Reading mutations in a minibinder against a Bacillaceae DUF2922 protein

The starting design is a helical minibinder of 81 residues that lies across a helix, strands and neighbouring loops of its target, a DUF2922 domain-containing protein from Bacillaceae.

Starting design: SEAAEFAGLSPAEKRRLTRRRARKVVAALDHLVEPPGGGPMTLRDFYDFAESLRKNDGVRGLPSTLVEAKKMVAEEDAANQ

Target: MKTLELTFNAQAGPARILIRYPKEPVDPVQVKTVMNQLVAANVFMTGNGELVSPKSARIIDRETQDIQLP

Predicted starting complex, target first:
Amino acid sequence: MKTLELTFNAQAGPARILIRYPKEPVDPVQVKTVMNQLVAANVFMTGNGELVSPKSARIIDRETQDIQLP
Amino acid sequence: SEAAEFAGLSPAEKRRLTRRRARKVVAALDHLVEPPGGGPMTLRDFYDFAESLRKNDGVRGLPSTLVEAKKMVAEEDAANQ
């Protein structure tokens, strides 16, 4: 399962937004553009305040395997 | 801040600004997200996404923009019968 992690600089420190179901392939230019749009929209109040600017982005790819119990 | 940006606005102006901001976020996230049902990202998907963010980031309550987005979803559902 892939999750796109967007890290922003917020007023008092970093803030992260986790997005499920990222489109692939991921376009870094589009990611940056969307992050700027999220800052401009100013719709989030995080534990570190409002979003100020993009900081980083990454894909988190988590795999799990169920163990069937007898 | 949200409070500073809304200063001096009438209730109608606040609602318009909030709806515009919510639609901008939906349009922006649509470029990055493929929802499980396919098709374009909706205000409902945005609301569900923002609730997940709130829980993960320890933020309490919903911003006024998310409350307005919930109303917009209800209005769209009623209009599209």

The binder's second helix rests against the target helix that carries Gln30, Val34 and Leu38, and the following loop runs past target Ile19, Tyr21 and Lys23. The binder's third helix covers target Ile17 and Phe44, while its fourth meets target Val43. All structures and changes in binding described here are predicted, not measured. Mutations always refer to the binder, and each variant is compared with its parent, the best design up to that point.

1. Problem: What does p.His31Leu, in the second helix, do to binding? Solution: It is predicted to be neutral. Histidine lies against target Gln30, and leucine keeps that contact while also reaching target Val34. The added nonpolar contact brings no evident advantage, so the parent stays.

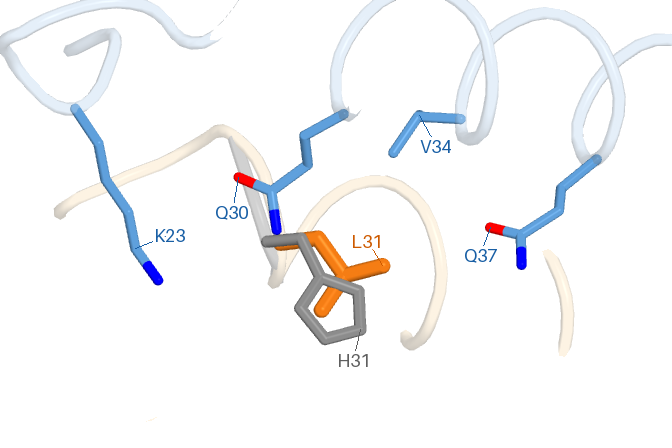
The p.His31Leu site with target Lys23, Gln30, Val34 and Gln37, showing the old side chain in gray, the new one in orange and target residues in blue. The close-ups each come from a single predicted structure, whose polar contacts are dashed; a bond that most other predictions lack is treated as absent in the text.

2. Problem: How does p.Pro36Ile fare in the loop after the second helix? Solution: The variant is predicted to bind about as well as the parent. Isoleucine gives up proline's contact with target Tyr21, and packing shifts along the second helix. The proline contact therefore seems dispensable, but the mutation is not kept.

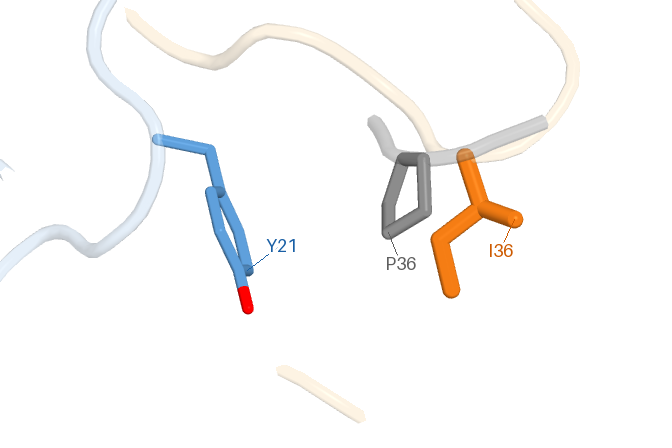
The p.Pro36Ile site beside target Tyr21.

3. Problem: What follows from p.Ser1Lys at the binder's amino terminus? Solution: Predicted binding hardly changes. Serine only grazes target Asn42 and Glu50, and lysine finds no lasting partner, despite the negative charge on that glutamate. Serine stays.

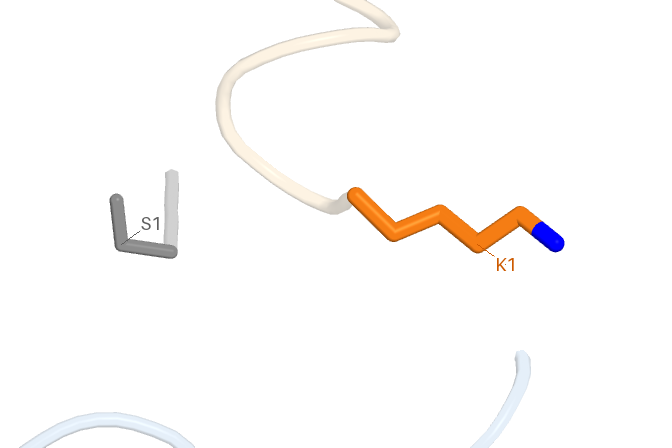
The p.Ser1Lys site, with the old binder laid onto the new pose and no target residue close enough to draw.

4. Problem: Does removing a charge from the second helix with p.Arg21Leu matter? Solution: The predicted effect is negligible. Arginine skims target Ala41, Asn42 and Val43, whereas leucine settles against Val43. Binder Pro63 and Leu66 also gain contact with target Phe44, yet the extra packing is not enough to displace the parent.

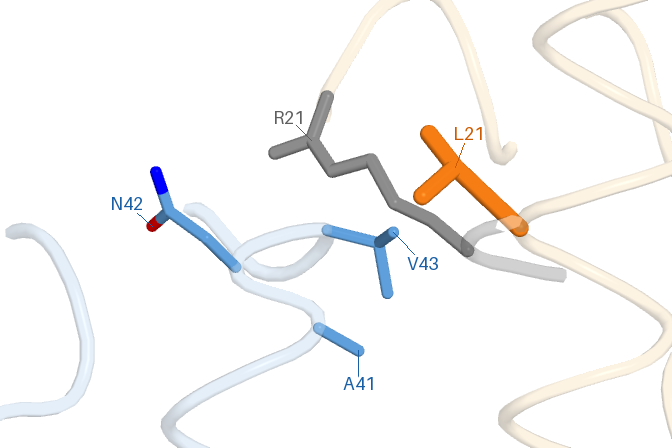
The p.Arg21Leu site with target Ala41, Asn42 and Val43.

5. Problem: What happens with p.Leu32Arg, at the end of the second helix? Solution: The variant is a far poorer predicted binder and is dropped. Leucine nestles among target Leu4, Gln30, Val31 and Val34, and its backbone hydrogen-bonds to that of target Lys23. With arginine, the binder cannot be placed reliably, probably because this largely nonpolar pocket cannot accommodate a long, charged side chain.

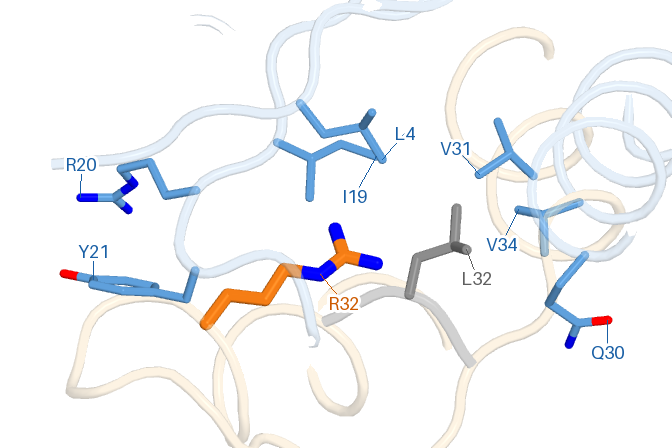
The p.Leu32Arg variant laid onto the parent's pose, with target residues including Leu4, Ile19, Val31 and Val34.

6. Problem: How does the design respond to p.Ser1Pro at its first residue? Solution: No real change in binding is expected. Serine's faint contacts with target Asn42 and Glu50 give way to no stable contact, as with lysine. The terminus appears to contribute little, and the parent is retained.

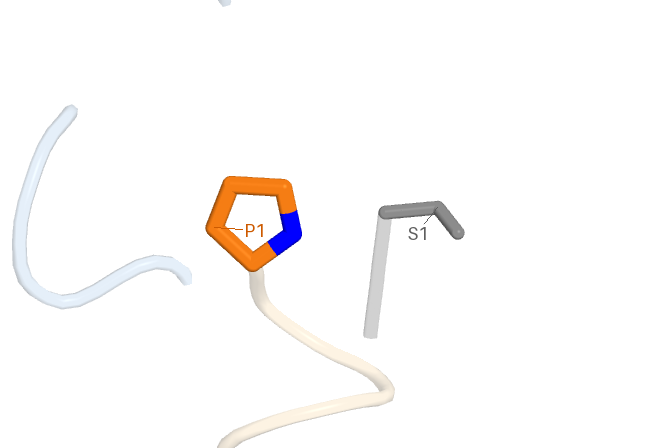
The p.Ser1Pro site, with the old binder superposed on the new pose and no target residue in drawing range.

7. Problem: What is the effect of p.Ala22Ile, a larger side chain in the second helix? Solution: The variant is predicted to bind far better and becomes the parent. Neither residue holds a contact with the target, so direct packing does not explain the gain. Elsewhere, binder Arg60 gains a backbone hydrogen bond with target Met45, and binder Leu62 meets target Val43 and Met45, while binder Leu32 loses touch with target Leu4. Isoleucine may act within the binder, helping to position the loop after the third helix.

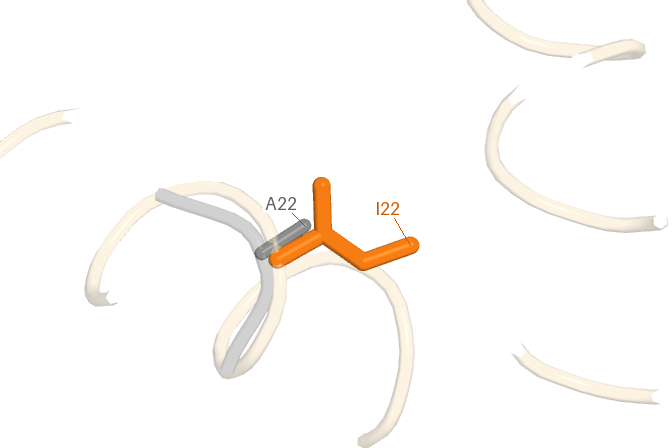
The p.Ala22Ile site, with no target residue near enough to show.

8. Problem: What comes of p.Glu34Gln, just beyond the second helix? Solution: It is predicted to be neutral and is not carried forward. The backbone hydrogen bond with target Tyr21 survives, while packing moves from that tyrosine to target Lys23. A main-chain bond needs no side-chain charge, which may explain the tolerance.

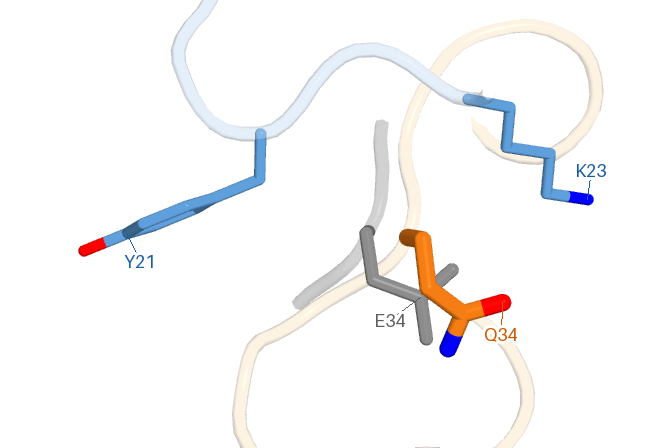
The p.Glu34Gln site with target Tyr21 and Lys23.

9. Problem: How does an aromatic ring, introduced by p.Asp30Tyr, suit the second helix? Solution: The variant is expected to be a weaker binder, so aspartate stays. In the parent, this position makes a backbone hydrogen bond to target Lys23, whereas tyrosine has no persistent target contact. Binder His31 takes up a bond to that lysine but lets go of target Gln30, and binder Arg60 loses its bond with target Met45. These losses seem to outweigh new packing elsewhere on the helix.

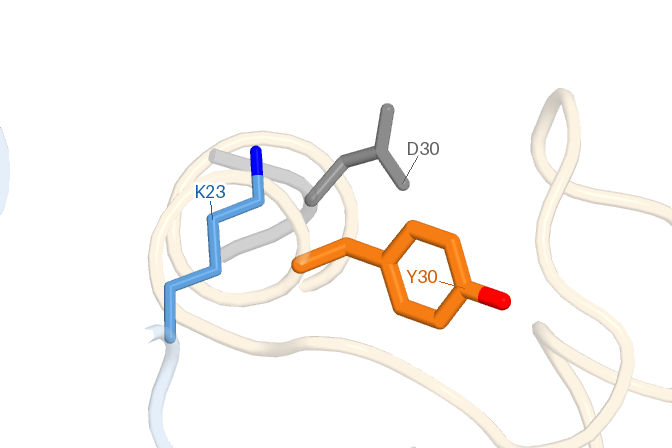
The p.Asp30Tyr site beside target Lys23.

10. Problem: What does p.Leu32Lys do at the end of the second helix? Solution: The predicted effect is strongly negative, and the parent stands. Here leucine contacts target Ile19, Gln30, Val31 and Val34, while the lysine variant has no dependable bound arrangement. As with arginine, the cost of burying a charge is a likely cause.

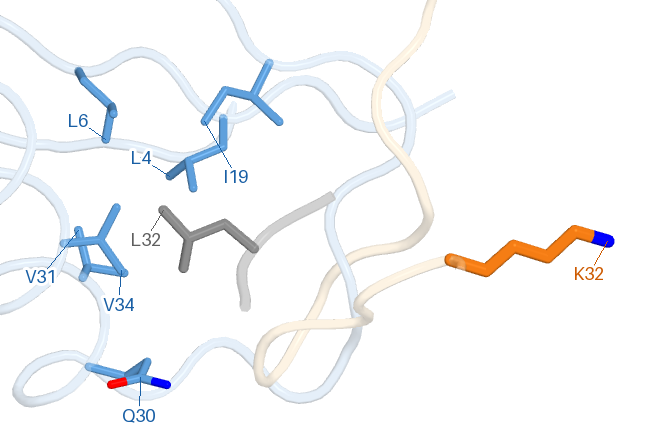
The p.Leu32Lys variant laid onto the parent's pose, with target Leu4, Leu6, Ile19, Gln30, Val31 and Val34.

11. Problem: What is the effect of p.Val25Ala, a smaller side chain in the second helix? Solution: The variant is a far better predicted binder, and the mutation joins p.Ala22Ile in the parent. Valine touches target Leu38 and Val43, while alanine keeps only Val43. However, binder Ala28 now reaches target Leu38, binder Arg21 hydrogen-bonds to the backbone of target Asn42, and binder Asp30 forms a salt bridge with target Lys23. Less bulk plausibly lets the whole helix seat more closely.

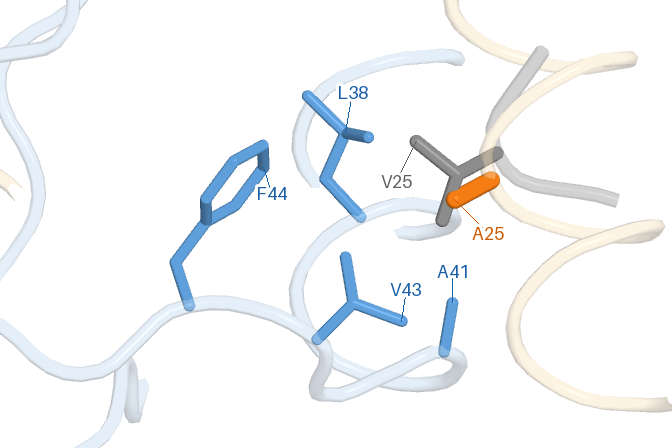
The p.Val25Ala site with target Leu38, Ala41, Val43 and Phe44.

12. Problem: How does p.Gly58Leu fare in the loop after the third helix? Solution: Predicted binding stays about level. Glycine has no regular target partner, and leucine reaches target Leu18. Meanwhile, binder Asp57 loses its salt bridge with target Arg20, and binder Leu62 loses its backbone bond with target Val43. Gains and losses may cancel, and glycine is retained.

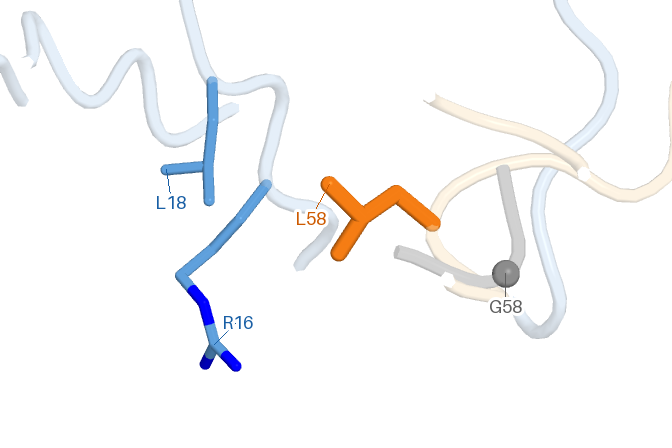
The p.Gly58Leu site with target Arg16 and Leu18.

13. Problem: What results from p.Leu32Pro in the second helix? Solution: It is predicted to be highly deleterious and is set aside. Leucine sits among target Leu4, Ile19, Val31 and Val34, but no trustworthy complex emerges with proline. Since proline is uncharged, buried charge cannot explain every result here. The common factor is probably the loss of leucine's nonpolar fit, and proline may also distort the backbone that pairs with target Lys23.

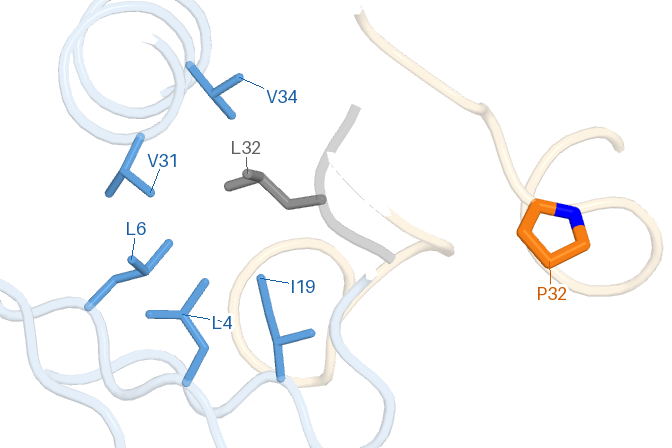
The p.Leu32Pro variant laid onto the parent's pose, with target Leu4, Leu6, Ile19, Val31 and Val34.

14. Problem: How does p.Val33Trp affect binding, where the second helix gives way to a loop? Solution: The variant is predicted to bind worse, so valine remains. Tryptophan preserves the contact with target Ile19 and adds a hydrogen bond to the backbone of target Arg20, but binder Glu34 stops packing against target Tyr21. The large ring may disturb the loop by more than the new bond repays.

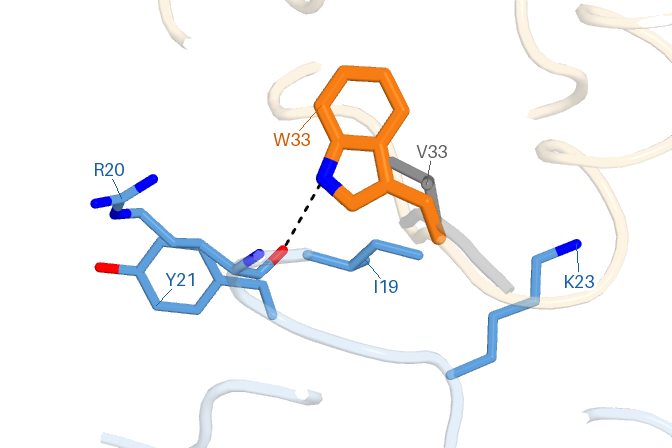
The p.Val33Trp site with target Ile19, Arg20, Tyr21 and Lys23.

15. Problem: Does exchanging positive side chains in the second helix with p.Arg21Lys matter? Solution: The variant is a comparable predicted binder and is not adopted. In this parent, arginine rests on target Ala41 and bonds to the backbone there and at Asn42. Lysine concentrates on target Asn42, which also gains a hydrogen bond from binder Glu5. Either arrangement seems to serve.

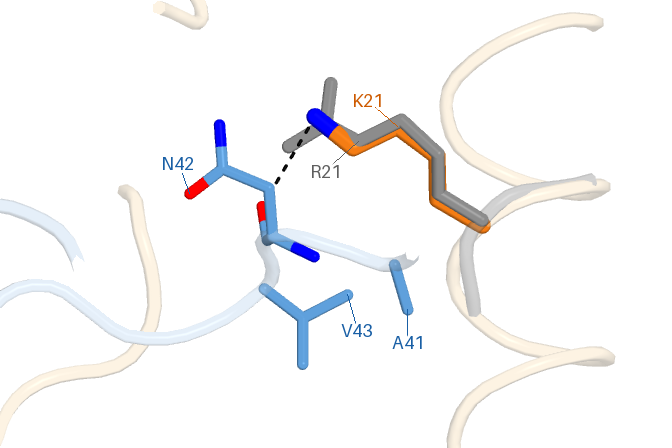
The p.Arg21Lys site with target Ala41, Asn42 and Val43.

16. Problem: What happens when p.Glu34Met puts a nonpolar residue just past the second helix? Solution: The predicted effect is neutral, leaving the parent unchanged. Like glutamate, methionine lies against target Tyr21 and Lys23 and keeps the backbone bond with the tyrosine. Together with the glutamine variant, this suggests that the main chain matters more here than side-chain polarity.

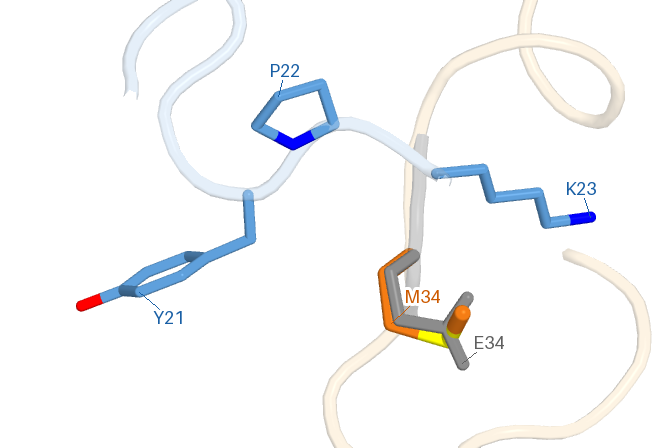
The p.Glu34Met site with target Tyr21, Pro22 and Lys23.

17. Problem: What does p.Gly61Leu do in the loop before the fourth helix? Solution: The variant is expected to be a stronger binder, and the mutation is kept. Glycine only brushes target Val43, Phe44 and Met45, whereas leucine presses against Val43 and Phe44. Binder Val59 and Leu62 gain contacts with target Thr46 and Glu50, respectively, although binder Phe46 leaves target Val43. Better coverage of this hydrophobic target loop probably accounts for the gain.

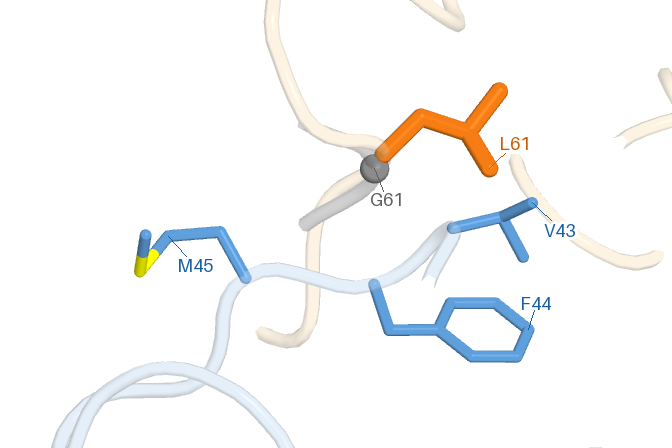
The p.Gly61Leu site with target Val43, Phe44 and Met45.

The best design of the series carries p.Ala22Ile + p.Val25Ala + p.Gly61Leu. It is predicted to bind far better than the starting design, and its interface is modelled with confidence.

Final design: SEAAEFAGLSPAEKRRLTRRRIRKAVAALDHLVEPPGGGPMTLRDFYDFAESLRKNDGVRLLPSTLVEAKKMVAEEDAANQ

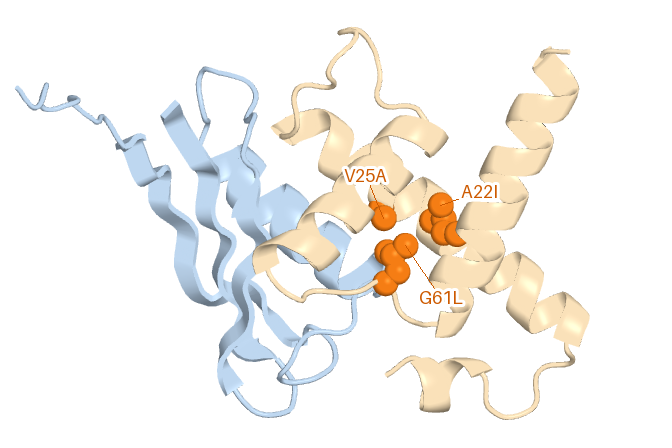
The whole final complex, with the target in pale blue, the binder in pale orange and side chains that differ from the start as orange spheres.

Against this target, the predictions favor leucine at binder position 32, filling the pocket formed by target Leu4, Ile19, Val31 and Val34. Along the same binder helix, they favor a small alanine at 25 and a bulkier isoleucine at 22, which seems to act indirectly. The target loop around Val43, Phe44 and Met45 suits nonpolar cover from binder Leu61 and Leu62, supported by backbone hydrogen bonds from binder Arg60 and Leu62. Near target Tyr21 and Lys23, the preferred binder has aspartate at 30, a compact valine at 33 and backbone pairing at 34, where several side chains serve.

The predictions argue against a positive charge or proline at binder position 32, tyrosine at 30 and tryptophan at 33. They are indifferent to the mutations tried at binder positions 1, 21, 31, 36 and 58, even when these add a contact, so any new contact is best judged together with what happens across the rest of the interface.